Binder design notes: minibinder against an SRPBCC domain-containing protein

The target is an SRPBCC domain-containing protein from Sphingomonas koreensis.

Target sequence: MIAAENEIAIPARPEAVWEVLLDFERYPSWHPFIELVGDPSLGAKIEYRYTGKMLGMGRLRKMHSFARITALAAPIEFAWRMSMGSFLFRIDESYRLERHPTGTRLAHRVEYRGVVARLWRAGITSRAHVMICETDTALRARFVKRPPPRKRGRR

Starting minibinder: MKITKEEQKKKMASFKEFIIPFMIEDIPELPKEAKEDPGKKDKAIKEMERLAAAIELLLNEIKELEKQ

The two are predicted to dock like this:
């Protein structure tokens, strides 16, 4: 099993963050990598679409697959699973929200399992943490008026 | 998880057209690391072999599903 984790502070109440996470129709406006289509309910089958740019690739690629919602405890935990074959390849992704004095502490975890994950370990480990960090940064940006400045490039 | 036969076709097509080509694009990156550090040649060969094996497993699963 390969895992990537990130924790980030979001300056909004957990309920507000939850609303963004479950609003699948608006994912194209903020999520750098995926779209979800379907009913946000426990055990629901949803469409998973990978539409983002991969690190180290020169061209955007698109993927359509299916996932199942494995946890949906508002406003605390949202998780889903995508797989191929019984033991071939599985991805588990989860969000946990905790109330914090200045907003929300978001804990984000992705797990890769199966024979393909073990054999493709180098490719997964080179990408997984950066992808979830970029996702979490984009989520936080929904709750601030301006994006964080890049390094100053005046003149 | 139960999916329709049409959904299974879309999933298989996505693996053939997206995941497997993406894994194939990783193969040439491994020799570049060994070129920069020749002491990593054996590691790069082993990682290329693992990736080829993963691709073969996925292709075999797709072929088995297409027989159904």
């Amino acid at each position: 099993m390969i895992a990537a984790e990130n924790e980030i502070a979001i300056p909004a109440r957990p309920e507000a963050v939850w609303e963004v996470l479950l609003d699948f129709e608006r994912y194209p406006s903020w999520h750098p990598f995926i779209e979800l289509v379907g009913d946000p309910s426990l055990g629901a089958k949803i469409e998973y679409r990978y539409t983002g740019k991969m690190l180290g690739m020169g061209r955007l690629r698109k993927m359509h697959s299916f996932a199942r919602i494995t946890a949906l405890a508002a406003p605390i935990e949202f998780a889903w699973r995508m797989s191929m074959g019984s033991f071939l390849f599985r991805i588990d992704e989860s969000y946990r929200l905790e109330r914090h004095p200045t907003g929300t502490r978001l804990a984000h975890r992705v797990e890769y399992r199966g024979v393909v994950a073990r054999l493709w370990r180098a490719g997964i480990t080179s990408r997984a943490h950066v992808m979830i960090c970029e996702t979490d940064t984009a989520l936080r940006a929904r709750f601030v008026k301006r994006p964080p400045p890049r390094k100053r490039g005046r003149r | 998880m139960k999916i329709t036969k049409e959904e299974q076709k879309k999933k298989m097509a996505s693996f053939k057209e997206f995941i497997i080509p993406f894994m194939i694009e990783d193969i040439p990156e491994l020799p570049k690391e060994a070129k920069e550090d020749p002491g990593k040649k054996d590691k790069a060969i082993k990682e290329m072999e693992r990736l080829a094996a993963a691709i073969e497993l996925l292709l075999n699963e797709i072929k088995e599903l297409e027989k159904q």

The structures and binding outcomes described here were all computed from modelled complexes of target and binder; none was measured.

1. The first variant carried I3F, in the loop before the binder's helix 1. In the parent, here the starting design, Ile3 packed against target Lys45, a strand residue. The substitution is predicted to be neutral, and the parent was kept. Phe3 still lay against Lys45 and also reached target Phe66. The larger aromatic ring probably offered more surface, but the extra contact brought no predicted gain.

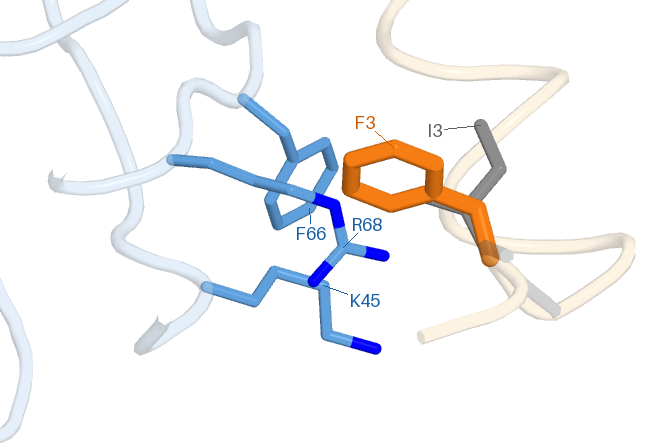
Close-up of I3F, with the old side chain gray, the new one orange and target residues Lys45, Phe66 and Arg68 blue. Here and below, any dashes link polar atoms that lie close in one sampled model; the text follows the consensus of the predictions, so the two can differ.

2. E17Y exchanged an acidic residue on helix 1 for a large aromatic one. Glu17 had sat at the rim of the interface, with only marginal contact to target Arg61. The variant scored far below the parent, which stayed in place. The model gave no reliable placement of this binder, so Tyr17 has no contacts to interpret. Losing a negative charge close to a basic residue may have contributed, though such a slight contact hardly accounts for so large a drop.

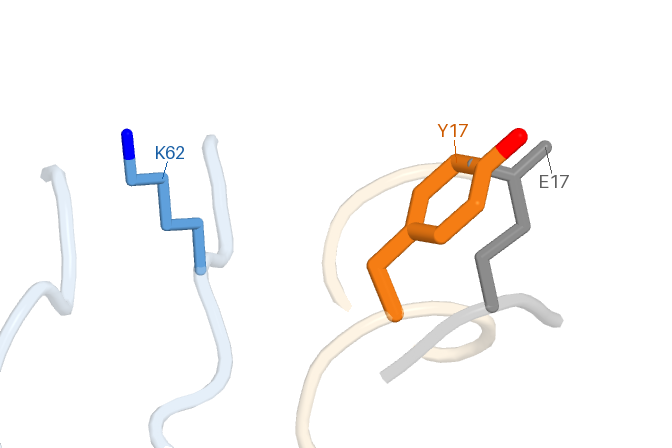
Close-up of E17Y, laid onto the earlier design's pose, with target residue Lys62.

3. In the next variant, M23I replaced one hydrophobic residue with another towards the end of helix 1. Met23 had packed against target Trp120, on a target helix. The variant scored below the parent and was not carried forward. No dependable pose came out of the modelling, so the fate of the Trp120 contact is unknown. Polarity hardly changed, which leaves side-chain shape as a possible cause: isoleucine is branched next to the backbone and methionine is not.

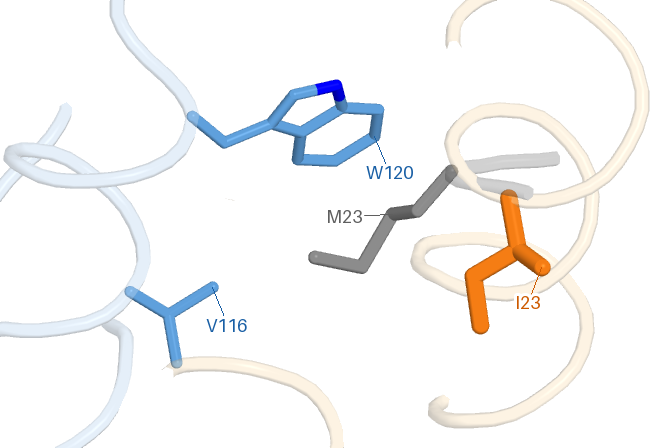
Close-up of M23I, laid onto the earlier design's pose, with target residues Val116 and Trp120.

4. P21G changed a residue within helix 1. Pro21 had made only a marginal contact with target Arg61. The substitution is predicted to be beneficial, and the variant became the new parent. Gly21 itself added little, coming just within reach of target Met57. The larger changes were elsewhere: binder Lys11 gave up its hydrogen bond to the backbone of target Ser83, formed a salt bridge with target Glu47 and packed against His64 and Phe66, while binder Glu7 lost its salt bridge with Lys45 and its packing on Phe66. Proline fits poorly inside a helix, so removing it may have let helix 1 settle differently.

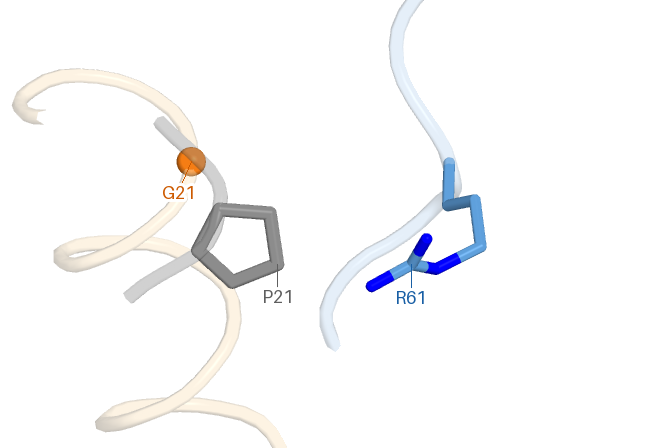
Close-up of P21G, with target residue Arg61.

5. K11R kept the positive charge at position 11 of helix 1. In the new parent, Lys11 formed a salt bridge with target Glu47 and packed against His64, Ser65 and Phe66, all on target strands. This variant scored above the parent and replaced it. Arg11 kept the salt bridge and the packing on His64 and Phe66, and added a hydrogen bond to His64; the binder's backbone at this position also hydrogen-bonded to Ser65. Arginine's larger polar group can take part in more interactions at once than lysine's, a likely reason for the gain. Away from the site, binder Leu58 now packed on target Leu88.

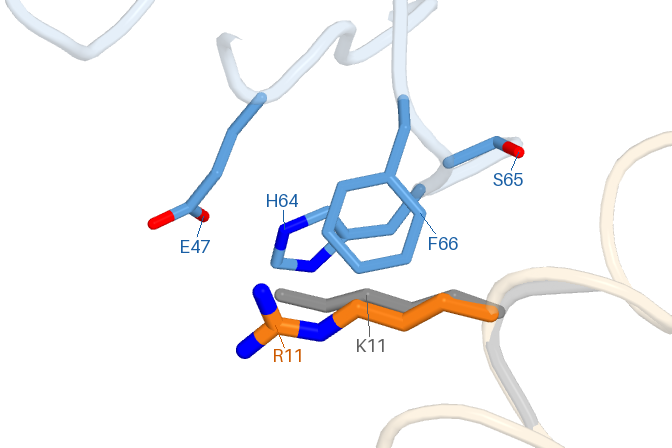
Close-up of K11R, with target residues Glu47, His64, Ser65 and Phe66.

6. M23L returned to position 23, now with P21G and K11R in the parent. Met23 was again packed against target Trp120. The variant is predicted to be better than the parent, and it was carried forward. Leu23 held the same Trp120 contact, while binder Phe18 gained packing on target Lys62 and binder Phe22 on Met57. Leucine is compact and hydrophobic, without isoleucine's branch next to the backbone, which may suit this spot. The comparison with M23I is indirect, however, because that substitution was tried in an earlier parent.

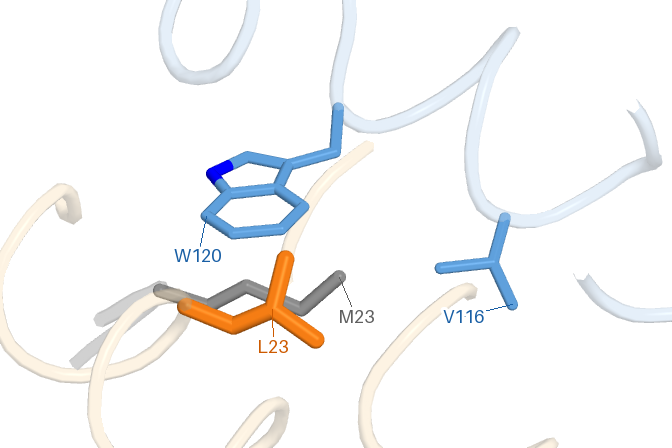
Close-up of M23L, with target residues Val116 and Trp120.

7. M1V shortened the side chain at the very start of the binder. Met1, in the loop ahead of helix 1, had packed against target Lys45. The prediction was strongly deleterious, and the parent was retained. No trustworthy pose was obtained, so no replacement contact can be described. Valine is hydrophobic too but much shorter, and may not have covered the long Lys45 side chain as methionine did.

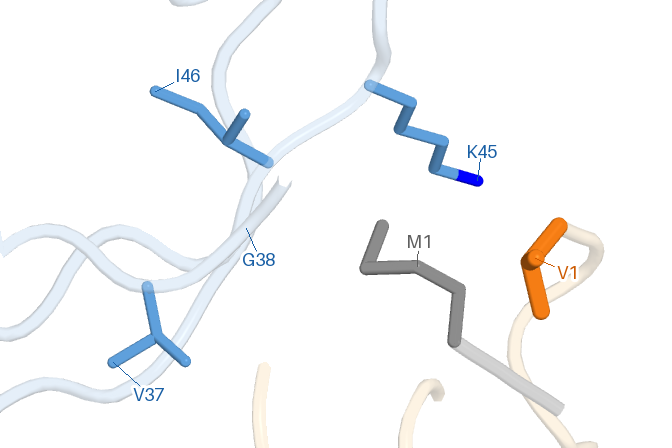
Close-up of M1V, laid onto the earlier design's pose, with target residues Val37, Gly38, Lys45 and Ile46.

8. With E61Y, attention moved to helix 2, near the binder's C-terminal end. Glu61 had packed against target Leu88, a strand residue, through the nonpolar part of its side chain. The variant scored far below the parent and was dropped. Its modelled placement was too uncertain to show what Tyr61 would touch. The substitution removed a charge and added bulk, and either could have been harmful; this result alone cannot separate them.

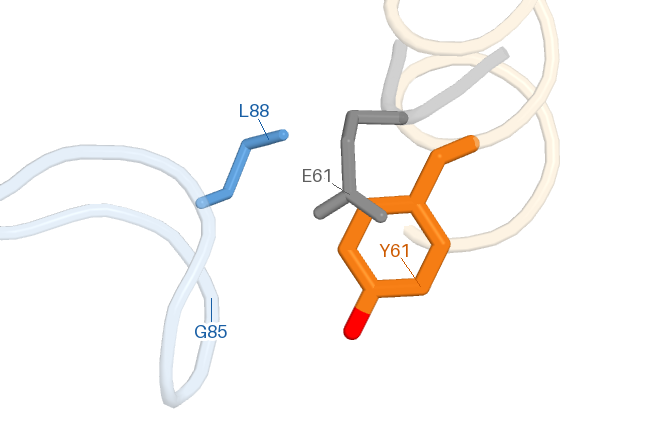
Close-up of E61Y, laid onto the earlier design's pose, with target residues Gly85 and Leu88.

9. R50N, at the start of the helix 2 contact surface, put a short polar side chain in place of a long charged one. Arg50 had packed along target Leu119, on a target helix. A large loss was predicted, and the parent did not change. Asn50 was left with only a fleeting contact to Leu119, plausibly because it is too short to cover it. The whole pose also shifted: Arg11 lost its salt bridge with Glu47 and its contacts with His64, while Met1 packed on target Arg68, Glu7 paired with Lys45 and the binder's backbone at Lys2 hydrogen-bonded to Lys45.

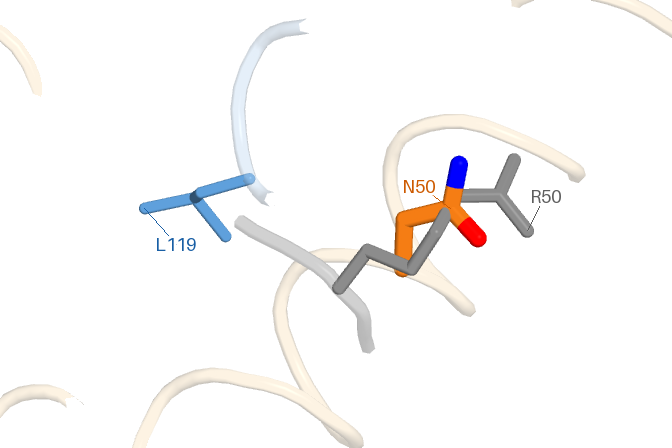
Close-up of R50N, with target residue Leu119.

10. L57E placed a negative charge on the hydrophobic face of helix 2. Leu57 had packed against target Leu88 and Val115. The substitution is predicted to be strongly deleterious, so Leu57 remained. Glu57 kept the Val115 contact and formed a salt bridge with target Arg118, but it no longer packed on Leu88. Placing a charge among nonpolar neighbours probably cost more than the new ion pair returned. The pose moved here as well, and Arg11 lost its contacts with Glu47 and His64.

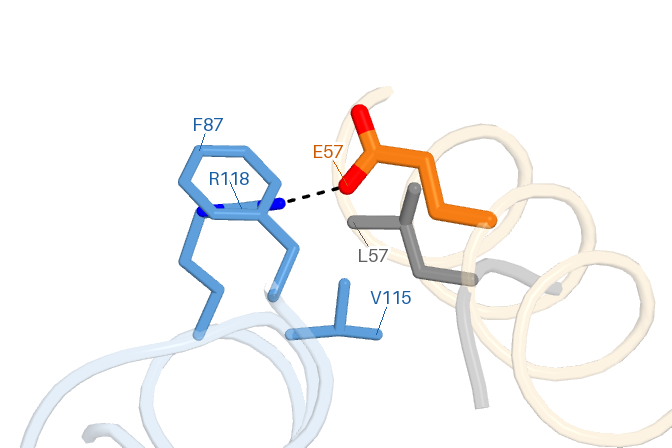
Close-up of L57E, with the old binder laid onto the new pose and target residues Phe87, Val115 and Arg118.

11. F22L trimmed an aromatic residue on helix 1. Phe22 had packed against target Met54, Met57, Arg61 and Trp120. The variant scored level with the parent, and Phe22 was kept. Leu22 held on to Arg61 and Trp120 but lost both methionines, as expected of a smaller side chain. Binder Met1 gained packing on Glu47 and Ile19 on Met84, whereas Phe18 lost Lys62; these exchanges may have balanced out.

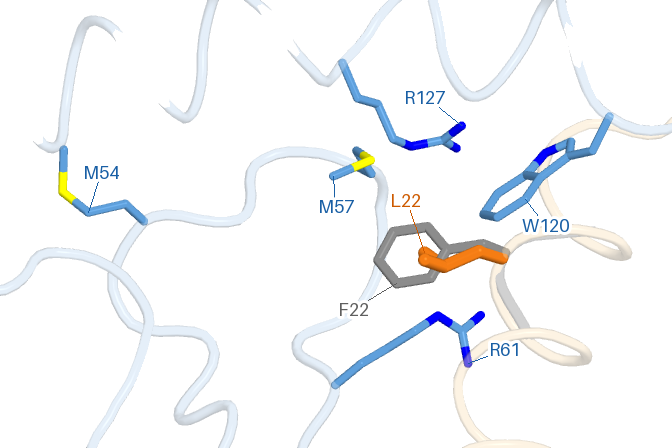
Close-up of F22L, with target residues Met54, Met57, Arg61, Trp120 and Arg127.

12. R11T tested position 11 again, this time with a short, uncharged residue. Arg11 had carried the salt bridge with target Glu47, the hydrogen bond to His64 and the packing on His64 and Phe66. The result was a score far below the parent, and Arg11 stayed. Thr11 packed only on Ser65 and Met84; it has no charge with which to pair with Glu47. In the shifted pose Glu7 took up Lys45 and Phe66, while binder Phe15 lost packing on Met82, Ser83 and Ile91.

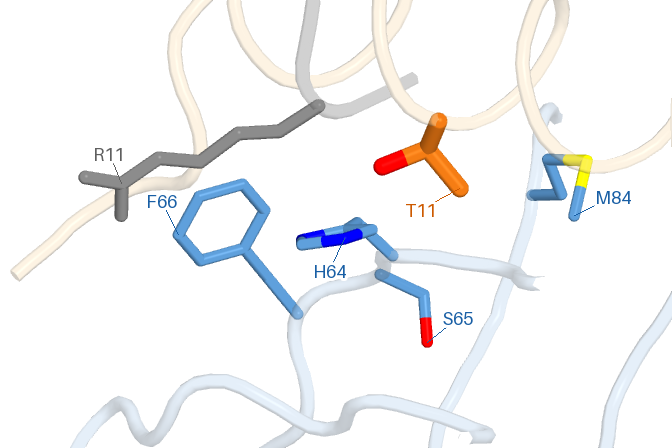
Close-up of R11T, with the old binder laid onto the new pose and target residues His64, Ser65, Phe66 and Met84.

13. M1D brought an acidic residue to the first position, where Met1 packed against the basic target residue Lys45. On charge alone, the pairing looks reasonable. The variant was nonetheless predicted to be far worse than the parent, which was retained. No credible pose emerged, so whether Asp1 could reach Lys45 is unknown. As with valine, the long, flexible hydrophobic side chain was gone, which may matter more here than charge.

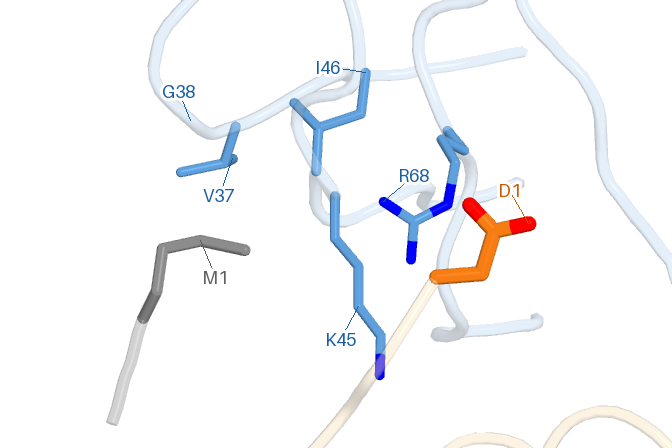
Close-up of M1D, laid onto the earlier design's pose, with target residues Val37, Gly38, Lys45, Ile46 and Arg68.

14. L58M was a conservative exchange on helix 2. Leu58 had packed against target Met84, Leu88 and Val116. It is predicted to be strongly deleterious, and Leu58 was kept. Met58 retained only Leu88, and Arg11 again lost Glu47 and His64 as the pose shifted. Since both residues are hydrophobic, the difference probably lies in shape, with leucine the better fit to this nonpolar patch.

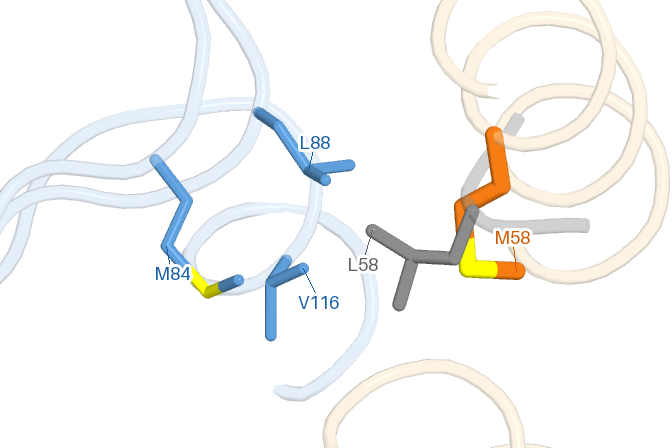
Close-up of L58M, with target residues Met84, Leu88 and Val116.

15. E61L made position 61 hydrophobic without adding an aromatic ring. Glu61 packed on target Leu88 in the parent. This variant, too, scored far below it and was not adopted. Leu61 actually gained local packing, touching Phe87, Leu88 and Val115, so its own contacts do not explain the loss. The pose had shifted and Arg11 had left Glu47 and His64. Tyrosine and leucine both lack glutamate's charge, which may be what this position needs.

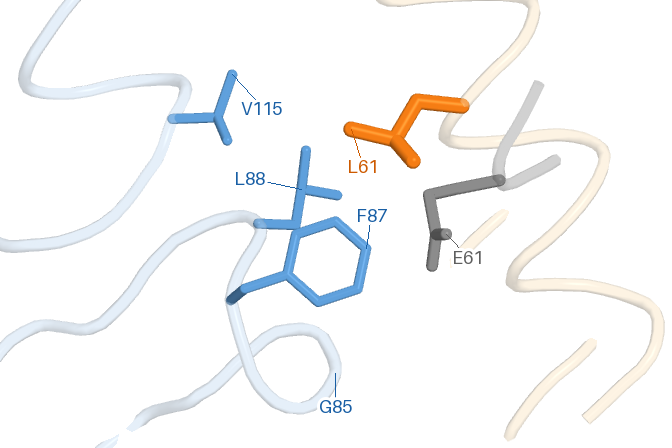
Close-up of E61L, with target residues Gly85, Phe87, Leu88 and Val115.

16. A53P introduced a proline into helix 2. Ala53 had been only marginally in contact with target Leu119. The prediction was again a large loss, leaving the parent unchanged. Pro53 had no lasting contact with the target, and Arg11's interactions with Glu47 and His64 disappeared in the shifted pose. Proline tends to disrupt helices, so the damage probably came through the binder's own structure.

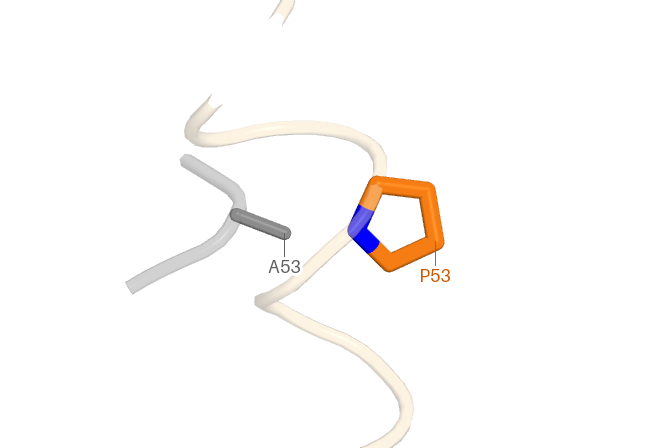
Close-up of A53P, with the old binder laid onto the new pose and no target residue close enough to be drawn.

The best design overall was therefore the variant from paragraph 6, which combined P21G, K11R and M23L and was predicted to be far better than the starting design.

Final design: MKITKEEQKKRMASFKEFIIGFLIEDIPELPKEAKEDPGKKDKAIKEMERLAAAIELLLNEIKELEKQ

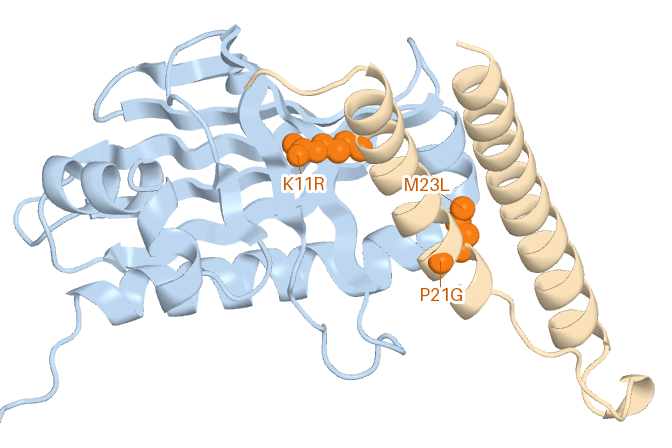
The whole final complex, with the target pale blue, the binder pale orange and the side chains that differ from the start shown as orange spheres.

What this target wants from a binder, according to these predictions, is two helices with distinct roles. On helix 1, position 11 favored a long, positively charged side chain facing Glu47 and His64: arginine scored above lysine, and threonine fell far behind. Position 23 favored leucine against Trp120, with the caution that isoleucine was tested in an earlier parent. Position 22 accepted phenylalanine or leucine, and position 3 isoleucine or phenylalanine. Position 1 favored methionine over valine or aspartate beside Lys45.

On helix 2, the predictions favored leucine at 57 and 58 against Leu88, Val115, Val116 and Met84, arginine at 50 along Leu119, and glutamate at 61 beside Leu88. The final model also paired Glu25 with Arg61 and Asp26 with Arg127, and packed Phe15 and Phe18 on the target's strands, but none of these four was tested by substitution.

The changes to avoid were proline within either helix, a charge at position 57, tyrosine in place of Glu17, and loss of the charge at 61. Extra local contacts were no guarantee of a better score: several helix 2 substitutions coincided with a shifted pose and the loss of Arg11's interactions on the other helix.